# Changing a minibinder against a DUF302 domain-containing protein

The target is a DUF302 domain-containing protein from Alphaproteobacteria.

Target sequence: MKLSTTSFVAAAAVVLTGPATAQNPGDLFIIHELDQPPEAAAAQVRFHTEAEEDWLFLAEFGLAGGSVTALKICYPAIGPDIVAAGMHTMAMMPCGHLAFYEEDGQSMLSMLDMAFMTTLDPHPRLEDAAATARPAFAAMLAEVLGVE

Starting binder sequence: KTYLERSFDKRAAKLNPKDRDIVAAEFERAKAAGDLVGQARLLSLISQFLKGEIATVDEVRDRANA

A model of the two together, with the target as the first chain:
Amino acid sequence: MKLSTTSFVAAAAVVLTGPATAQNPGDLFIIHELDQPPEAAAAQVRFHTEAEEDWLFLAEFGLAGGSVTALKICYPAIGPDIVAAGMHTMAMMPCGHLAFYEEDGQSMLSMLDMAFMTTLDPHPRLEDAAATARPAFAAMLAEVLGVE
Amino acid sequence: KTYLERSFDKRAAKLNPKDRDIVAAEFERAKAAGDLVGQARLLSLISQFLKGEIATVDEVRDRANA
């Protein structure tokens, strides 16, 4: 029986990736360095998404003792796709979640890539929603904050 | 021009001259102070006025200074 010899793939090789791995956000985080304070960047994105009909501003709140300003912002054009994928998808809150903060004196913005929805549920209509929302968020952030 | 300046110009163009002068003074004051948050908040209030959610530009100015 040759089957018993396949058991030891030498799993010991991975032990050296600790802190360095912690400094590399997963592929679904879109990270921007900002040229203005986090509070100012958040205020501009909030104004834009409150003022423009293509956007729905839901919430602003402080996290981590006020060191992070978070925005919850929806792109309503994807609503039909989200509903068609099933009401259970509302549990992932299929909207943009933006975090504005400082890290080592650098003003920062992070958000989830809207493709995150398809990693949680690979429904074809969520793929359509992500394909619509991703360029919309990218264009908005480029317009408002000058980031790519 | 910055995003805030472009946003102001777009909205100010929709105001009568008297109202425009009022909000321009407020916007220039925030710019002179380096107050980016204040500029964005003023723009939000102007947008609310243009939508009919705030009745007068005098109220916009009052809220911006509160």

Nothing here was measured in a lab: the structures and all effects on binding are a model's predictions.

## Step 1: R41->H

With R41->H in the binder's third helix, the modelled interaction got stronger. Neither the arginine nor the histidine kept up any contact with the target, so the contacts do not explain the gain. This design became the parent, the one on which further changes were made.

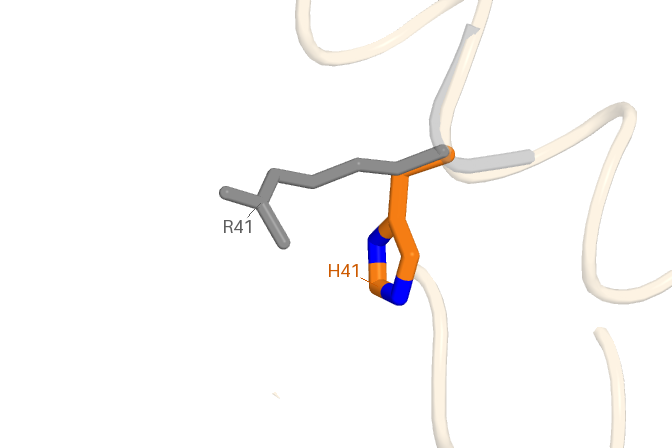
R41->H, with no target residue near enough to draw; close-ups show the old side chain in gray, the new one in orange and target residues in blue. These views use one predicted model apiece and draw its polar contacts as dashes; the text goes by what most predictions agree on, which may be fewer bonds.

## Step 2: L4->R

L4->R, in the first helix, left the predicted interaction much weaker. The leucine had rested against target Q44. The arginine hydrogen-bonded to Q44 and to the backbone of target V144, but the binder shifted position.

Binder Y3 and S7 came away from target F47, and binder R6 lost its hydrogen bond to the backbone of target E143. In exchange, binder A40 and H41 met F47, and binder R11 bonded to the backbone of target A51. The new contacts apparently could not make up for the old arrangement, and L4 stayed.

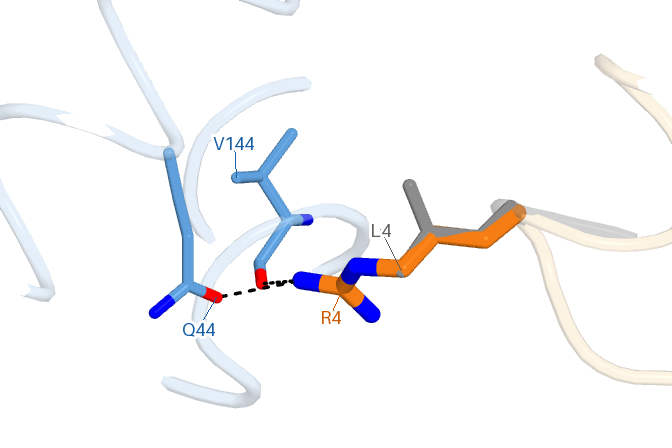
L4->R beside target Q44 and V144, with the old binder overlaid on the new pose.

## Step 3: R6->K

The modelled interaction weakened sharply when R6->K was tried in the first helix. The parent's arginine had both a hydrogen bond to the backbone of target E143 and a salt bridge to its side chain. Lysine kept the positive charge but held no lasting contact. Arginine reaches farther and can donate hydrogen bonds in several directions, which probably let it engage both parts of the glutamate. The parent kept R6.

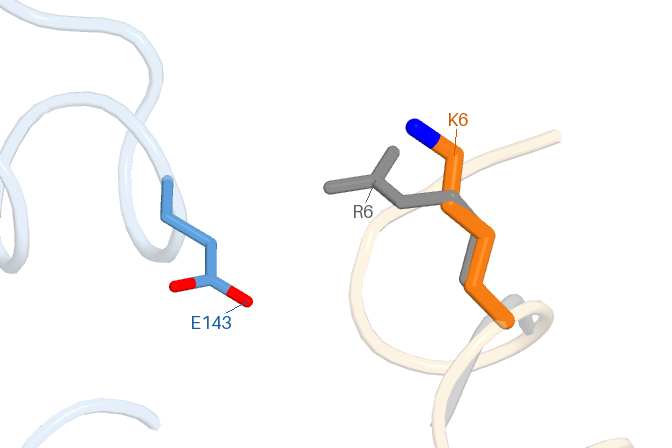
R6->K next to target E143.

## Step 4: L36->E

L36->E, in the third helix, made the computed interaction far weaker. The glutamate lay against target A40 just as the leucine had, while binder S7 lost touch with target F47. An alanine offers a carboxylate nothing to pair with, and the acidic target E39 is its neighbour, so a negative charge was probably unwelcome here. The change was dropped.

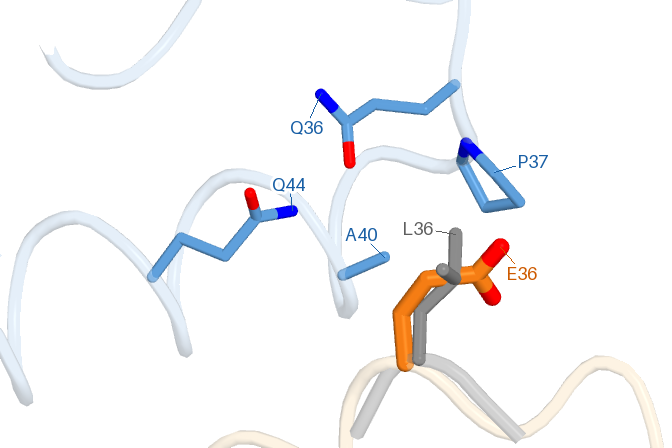
L36->E with target Q36, P37, A40 and Q44.

## Step 5: A25->R

After A25->R in the second helix, the modelled interaction was about as strong as before. Neither side chain had a persistent contact with the target, which suggests that even a large, charged residue matters little this far from the interface. With nothing gained, the parent kept A25.

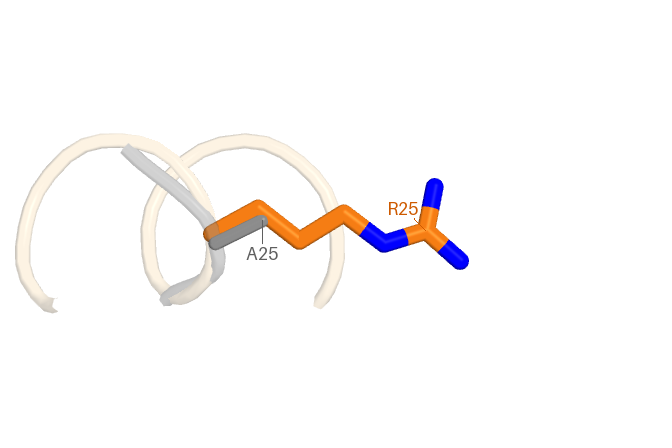
A25->R, with no target residue close enough to show.

## Step 6: A40->F

A40->F in the binder's third helix brought a large drop in the predicted interaction. The alanine had sat against target A43, and with phenylalanine there the model could no longer place the binder reliably. Where helices meet at a pair of alanines, there is likely too little room for an aromatic ring. The change was discarded.

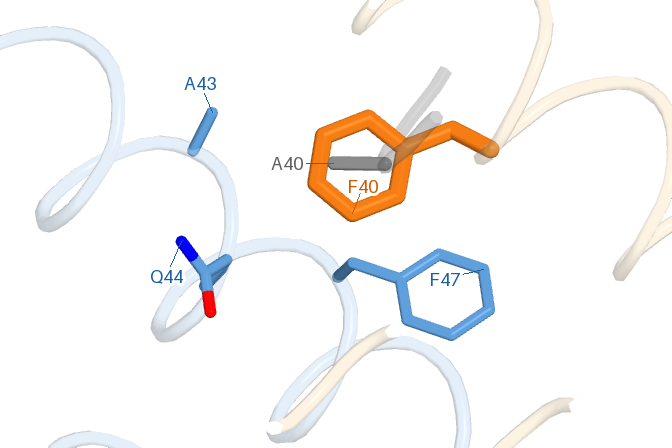
Binder A40->F with target A43, Q44 and F47.

## Step 7: R6->H

With R6->H, the modelled interaction became much weaker. Arginine had held target E143 by its backbone and its side chain, whereas the histidine variant had no dependable position on the target. Histidine is shorter and mostly uncharged at neutral pH, so it plausibly lacked both the reach and the charge for this job. R6 remained.

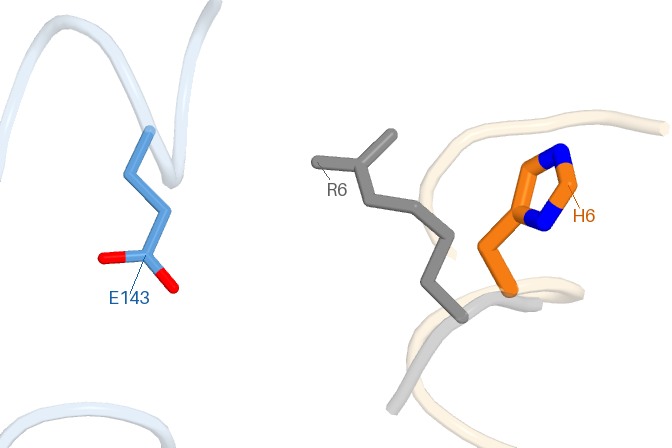
R6->H alongside target E143.

## Step 8: Y3->F

Removing a hydroxyl group through Y3->F, in the first helix, weakened the computed interaction. The tyrosine had nestled among target Q44, F47, H48, E143 and V144, with a hydrogen bond to H48. Phenylalanine cannot make that bond, and in a shifted pose it lay against target Q36, Q44 and L145.

Binder S7 and R11 left target F47, and binder R6 traded its bond to the target E143 backbone for a salt bridge with target D35. Binder L4 and L36 picked up target A40 and P37, respectively. The hydroxyl therefore seems to help fix where the whole helix sits, and Y3 was retained.

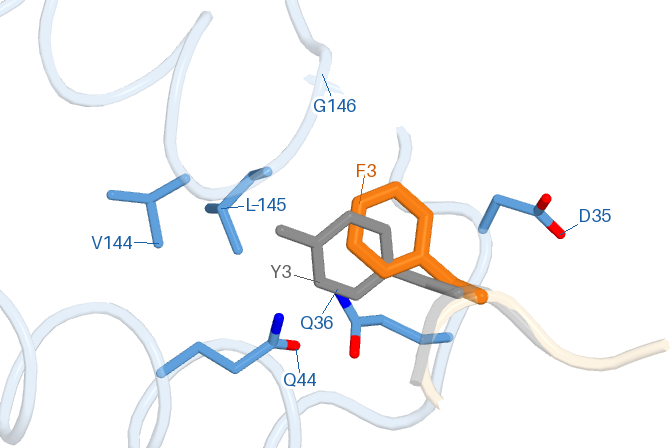
Y3->F with target D35, Q36, Q44, V144, L145 and G146, the old binder superposed on the new pose.

## Step 9: A40->I

The predicted interaction also fell with A40->I in the binder. Isoleucine kept the alanine's contact with target A43 and reached target F47 as well. However, binder S7 lost F47, binder R11 lost its salt bridge with target E52, and binder V37 lost target E39. As with phenylalanine, the likely problem was bulk, with one larger side chain gaining a contact at the expense of others. The alanine stayed.

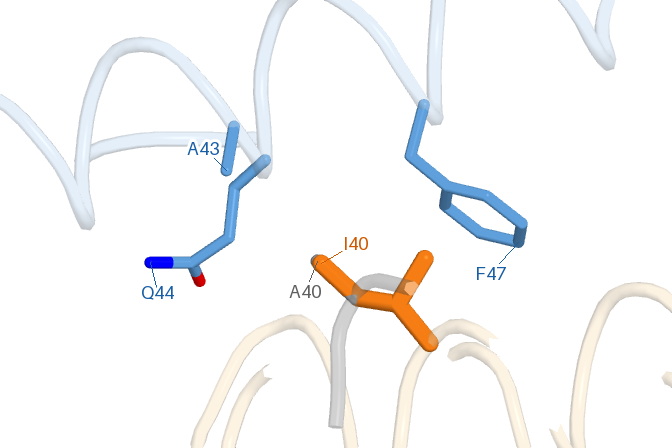
Binder A40->I with target A43, Q44 and F47.

## Step 10: R6->Y

R6->Y weakened the modelled interaction greatly. The arginine's grip on target E143 gave way to a complex whose arrangement was uncertain. Tyrosine can donate a hydrogen bond, but it is stiff and has no positive charge. Together with lysine and histidine, it suggests that this site depends on arginine's combination of length, charge and hydrogen bonding. The parent was unchanged.

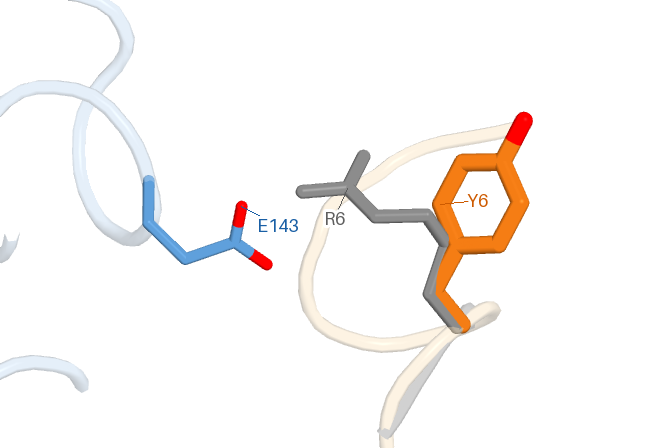
R6->Y near target E143, with the variant placed on the parent's pose.

## Step 11: K51->R

Making the change K51->R in the third helix gave a weaker computed interaction. The lysine had donated a hydrogen bond to the backbone of target E50, while the arginine only grazed target E50 and A51. Lysine's compact tip may suit that backbone oxygen better than arginine's broad, flat one. As at binder position 6, the two positive residues were not interchangeable, and K51 was kept.

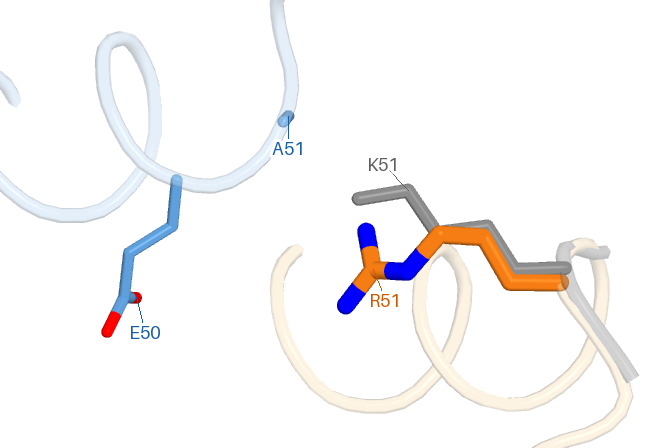
Binder K51->R with target E50 and A51.

## Step 12: V37->E

V37->E, also in the third helix, cut the predicted interaction substantially. Valine had fitted against target E39, A40 and A43, and glutamate reached only E39 and A40. The change replaced a compact hydrophobic group and put a negative charge beside a target glutamate, so lost packing and repulsion may both have contributed. It was not carried forward.

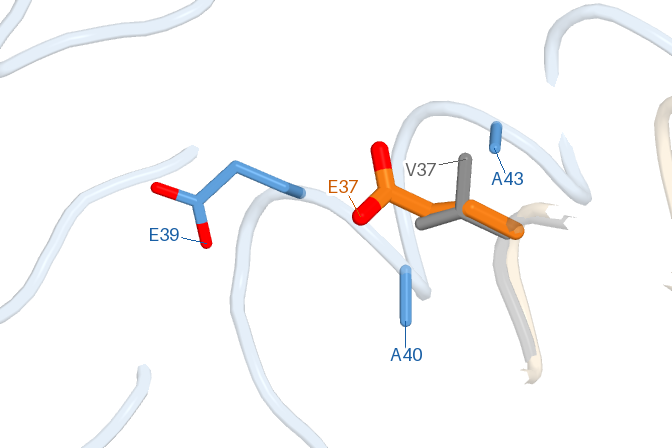
V37->E against target E39, A40 and A43.

## Step 13: Y3->L

The modelled interaction was far weaker with Y3->L. Tyrosine had linked target Q44, F47 and H48 with E143 and V144, but with leucine no trustworthy binding position emerged. Leucine lacks both the hydroxyl and the ring, and it fared worse than phenylalanine, which suggests that each part of the tyrosine contributed. Y3 stayed in the parent.

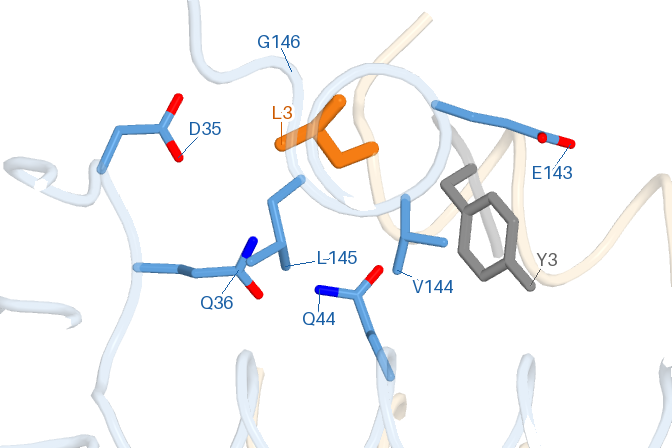
Y3->L with target D35, Q36, Q44, E143, V144, L145 and G146.

## Step 14: L4->I

L4->I produced a much weaker predicted interaction. Both isomers leaned on target Q44, so the contacts do not account for the loss. Isoleucine branches closer to the backbone and may have sat less comfortably in this helix, but that is only a guess. The leucine was kept.

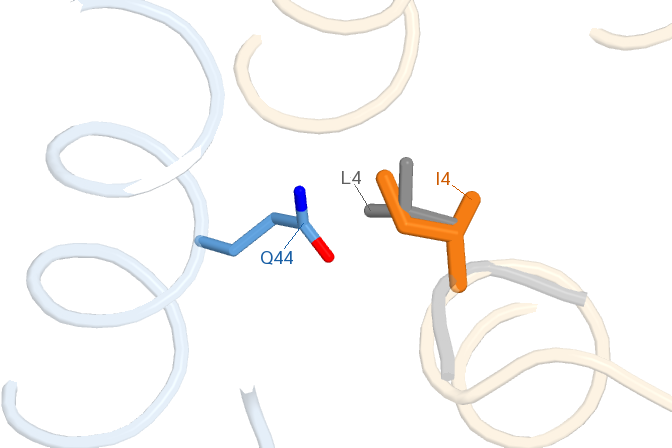
L4->I beside target Q44.

## Step 15: L36->Q

With L36->Q in the binder, the computed interaction weakened. Glutamine still touched target A40, as leucine had, but binder V37 lost its contact with that alanine and binder S7 lost target F47. The penalty was smaller than with glutamate, consistent with a spot that disfavors polar side chains and negative ones even more. L36 remained.

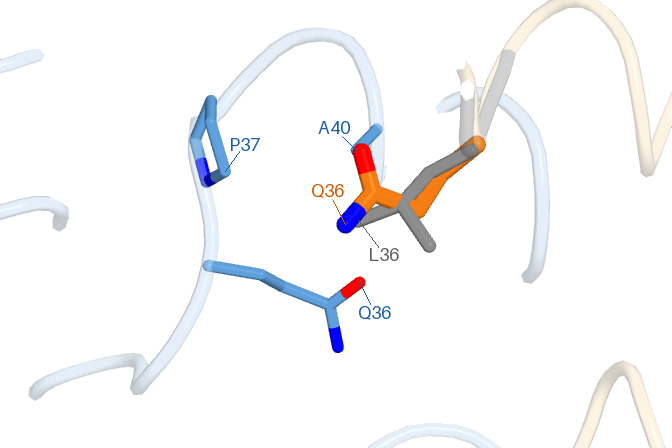
Binder L36->Q with target Q36, P37 and A40.

## Step 16: R11->Y

R11->Y, in the first helix, strengthened the modelled interaction. The arginine had lain against target F47 and formed a salt bridge with target E52. Tyrosine kept the F47 contact, extended it to target A51 and engaged E52 through a hydrogen bond. Binder S44 also gained a hydrogen bond to target E50.

The ring probably covered the nonpolar F47 and A51 surface better, while the hydroxyl still gave the glutamate a partner. This design, carrying both H41 and Y11, became the new parent.

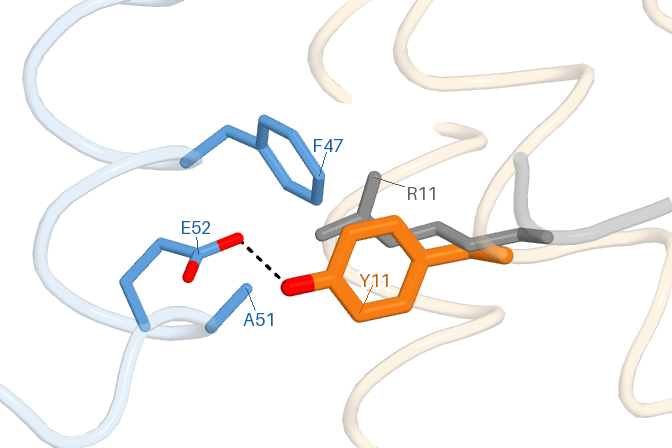
R11->Y with target F47, A51 and E52.

## Step 17: L36->V

L36->V left the predicted interaction essentially level with the new parent's. Valine preserved the leucine's contact with target A40 and also touched target Q44. Given the glutamate and glutamine results, hydrophobic character seems to matter more here than exact shape. The change offered no clear gain and was not adopted.

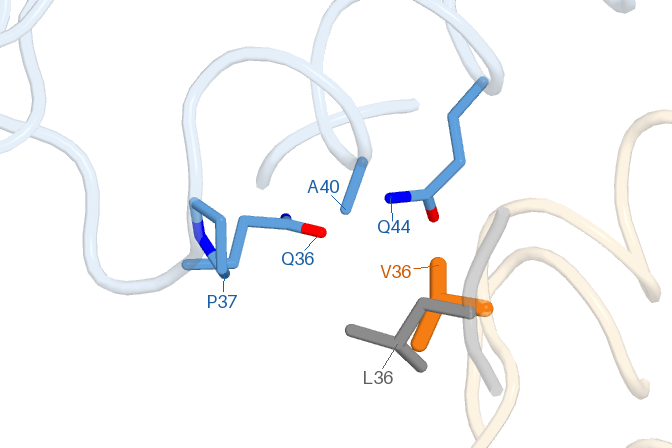
L36->V with target Q36, P37, A40 and Q44.

## The final design

The best design combined R41->H and R11->Y. Its modelled interaction was much stronger than the starting binder's, and its interface was predicted with confidence.

Final binder sequence: KTYLERSFDKYAAKLNPKDRDIVAAEFERAKAAGDLVGQAHLLSLISQFLKGEIATVDEVRDRANA

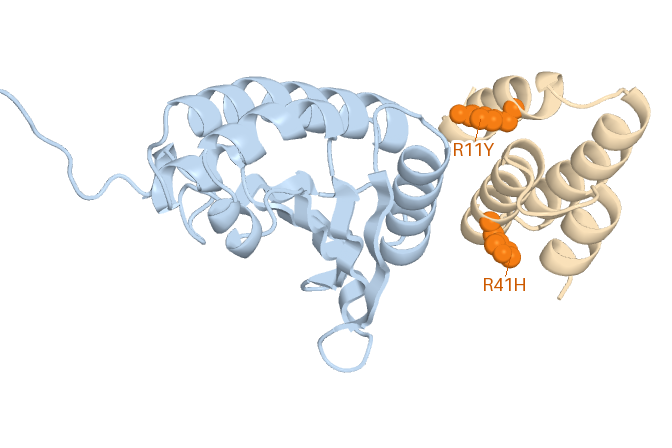
The whole final complex, with the target in pale blue, the binder in pale orange and the side chains that differ from the start as orange spheres.

## What this target wants from a binder

The predictions favor a binder whose first and third helices cover the target's helical stretch from E39 to A51, with further holds on E52, E143 and V144. Target F47 is central, touched by binder Y3, S7, Y11 and L43.

On the binder's first helix, they favor tyrosine at position 3 to bond with target H48, leucine at 4 against target Q44, and arginine at 6 for target E143. Position 11 does best with a tyrosine spanning target F47, A51 and E52, while binder K10 supplies a salt bridge to E52.

On the third helix, they favor leucine or valine at 36, valine at 37 and a small alanine at 40, all facing the patch around target A40 and A43. Lysine at 51 and serine at 44 hydrogen-bond to target E50, although the serine was never varied. Histidine is preferred to arginine at 41, for reasons the contacts do not reveal.

The predictions argue against polar residues at binder position 36, negative charge at 36 or 37, and bulk at 40. They also warn against trusting look-alike replacements, since Y3->F, L4->I, R6->K and K51->R each weakened the modelled interaction.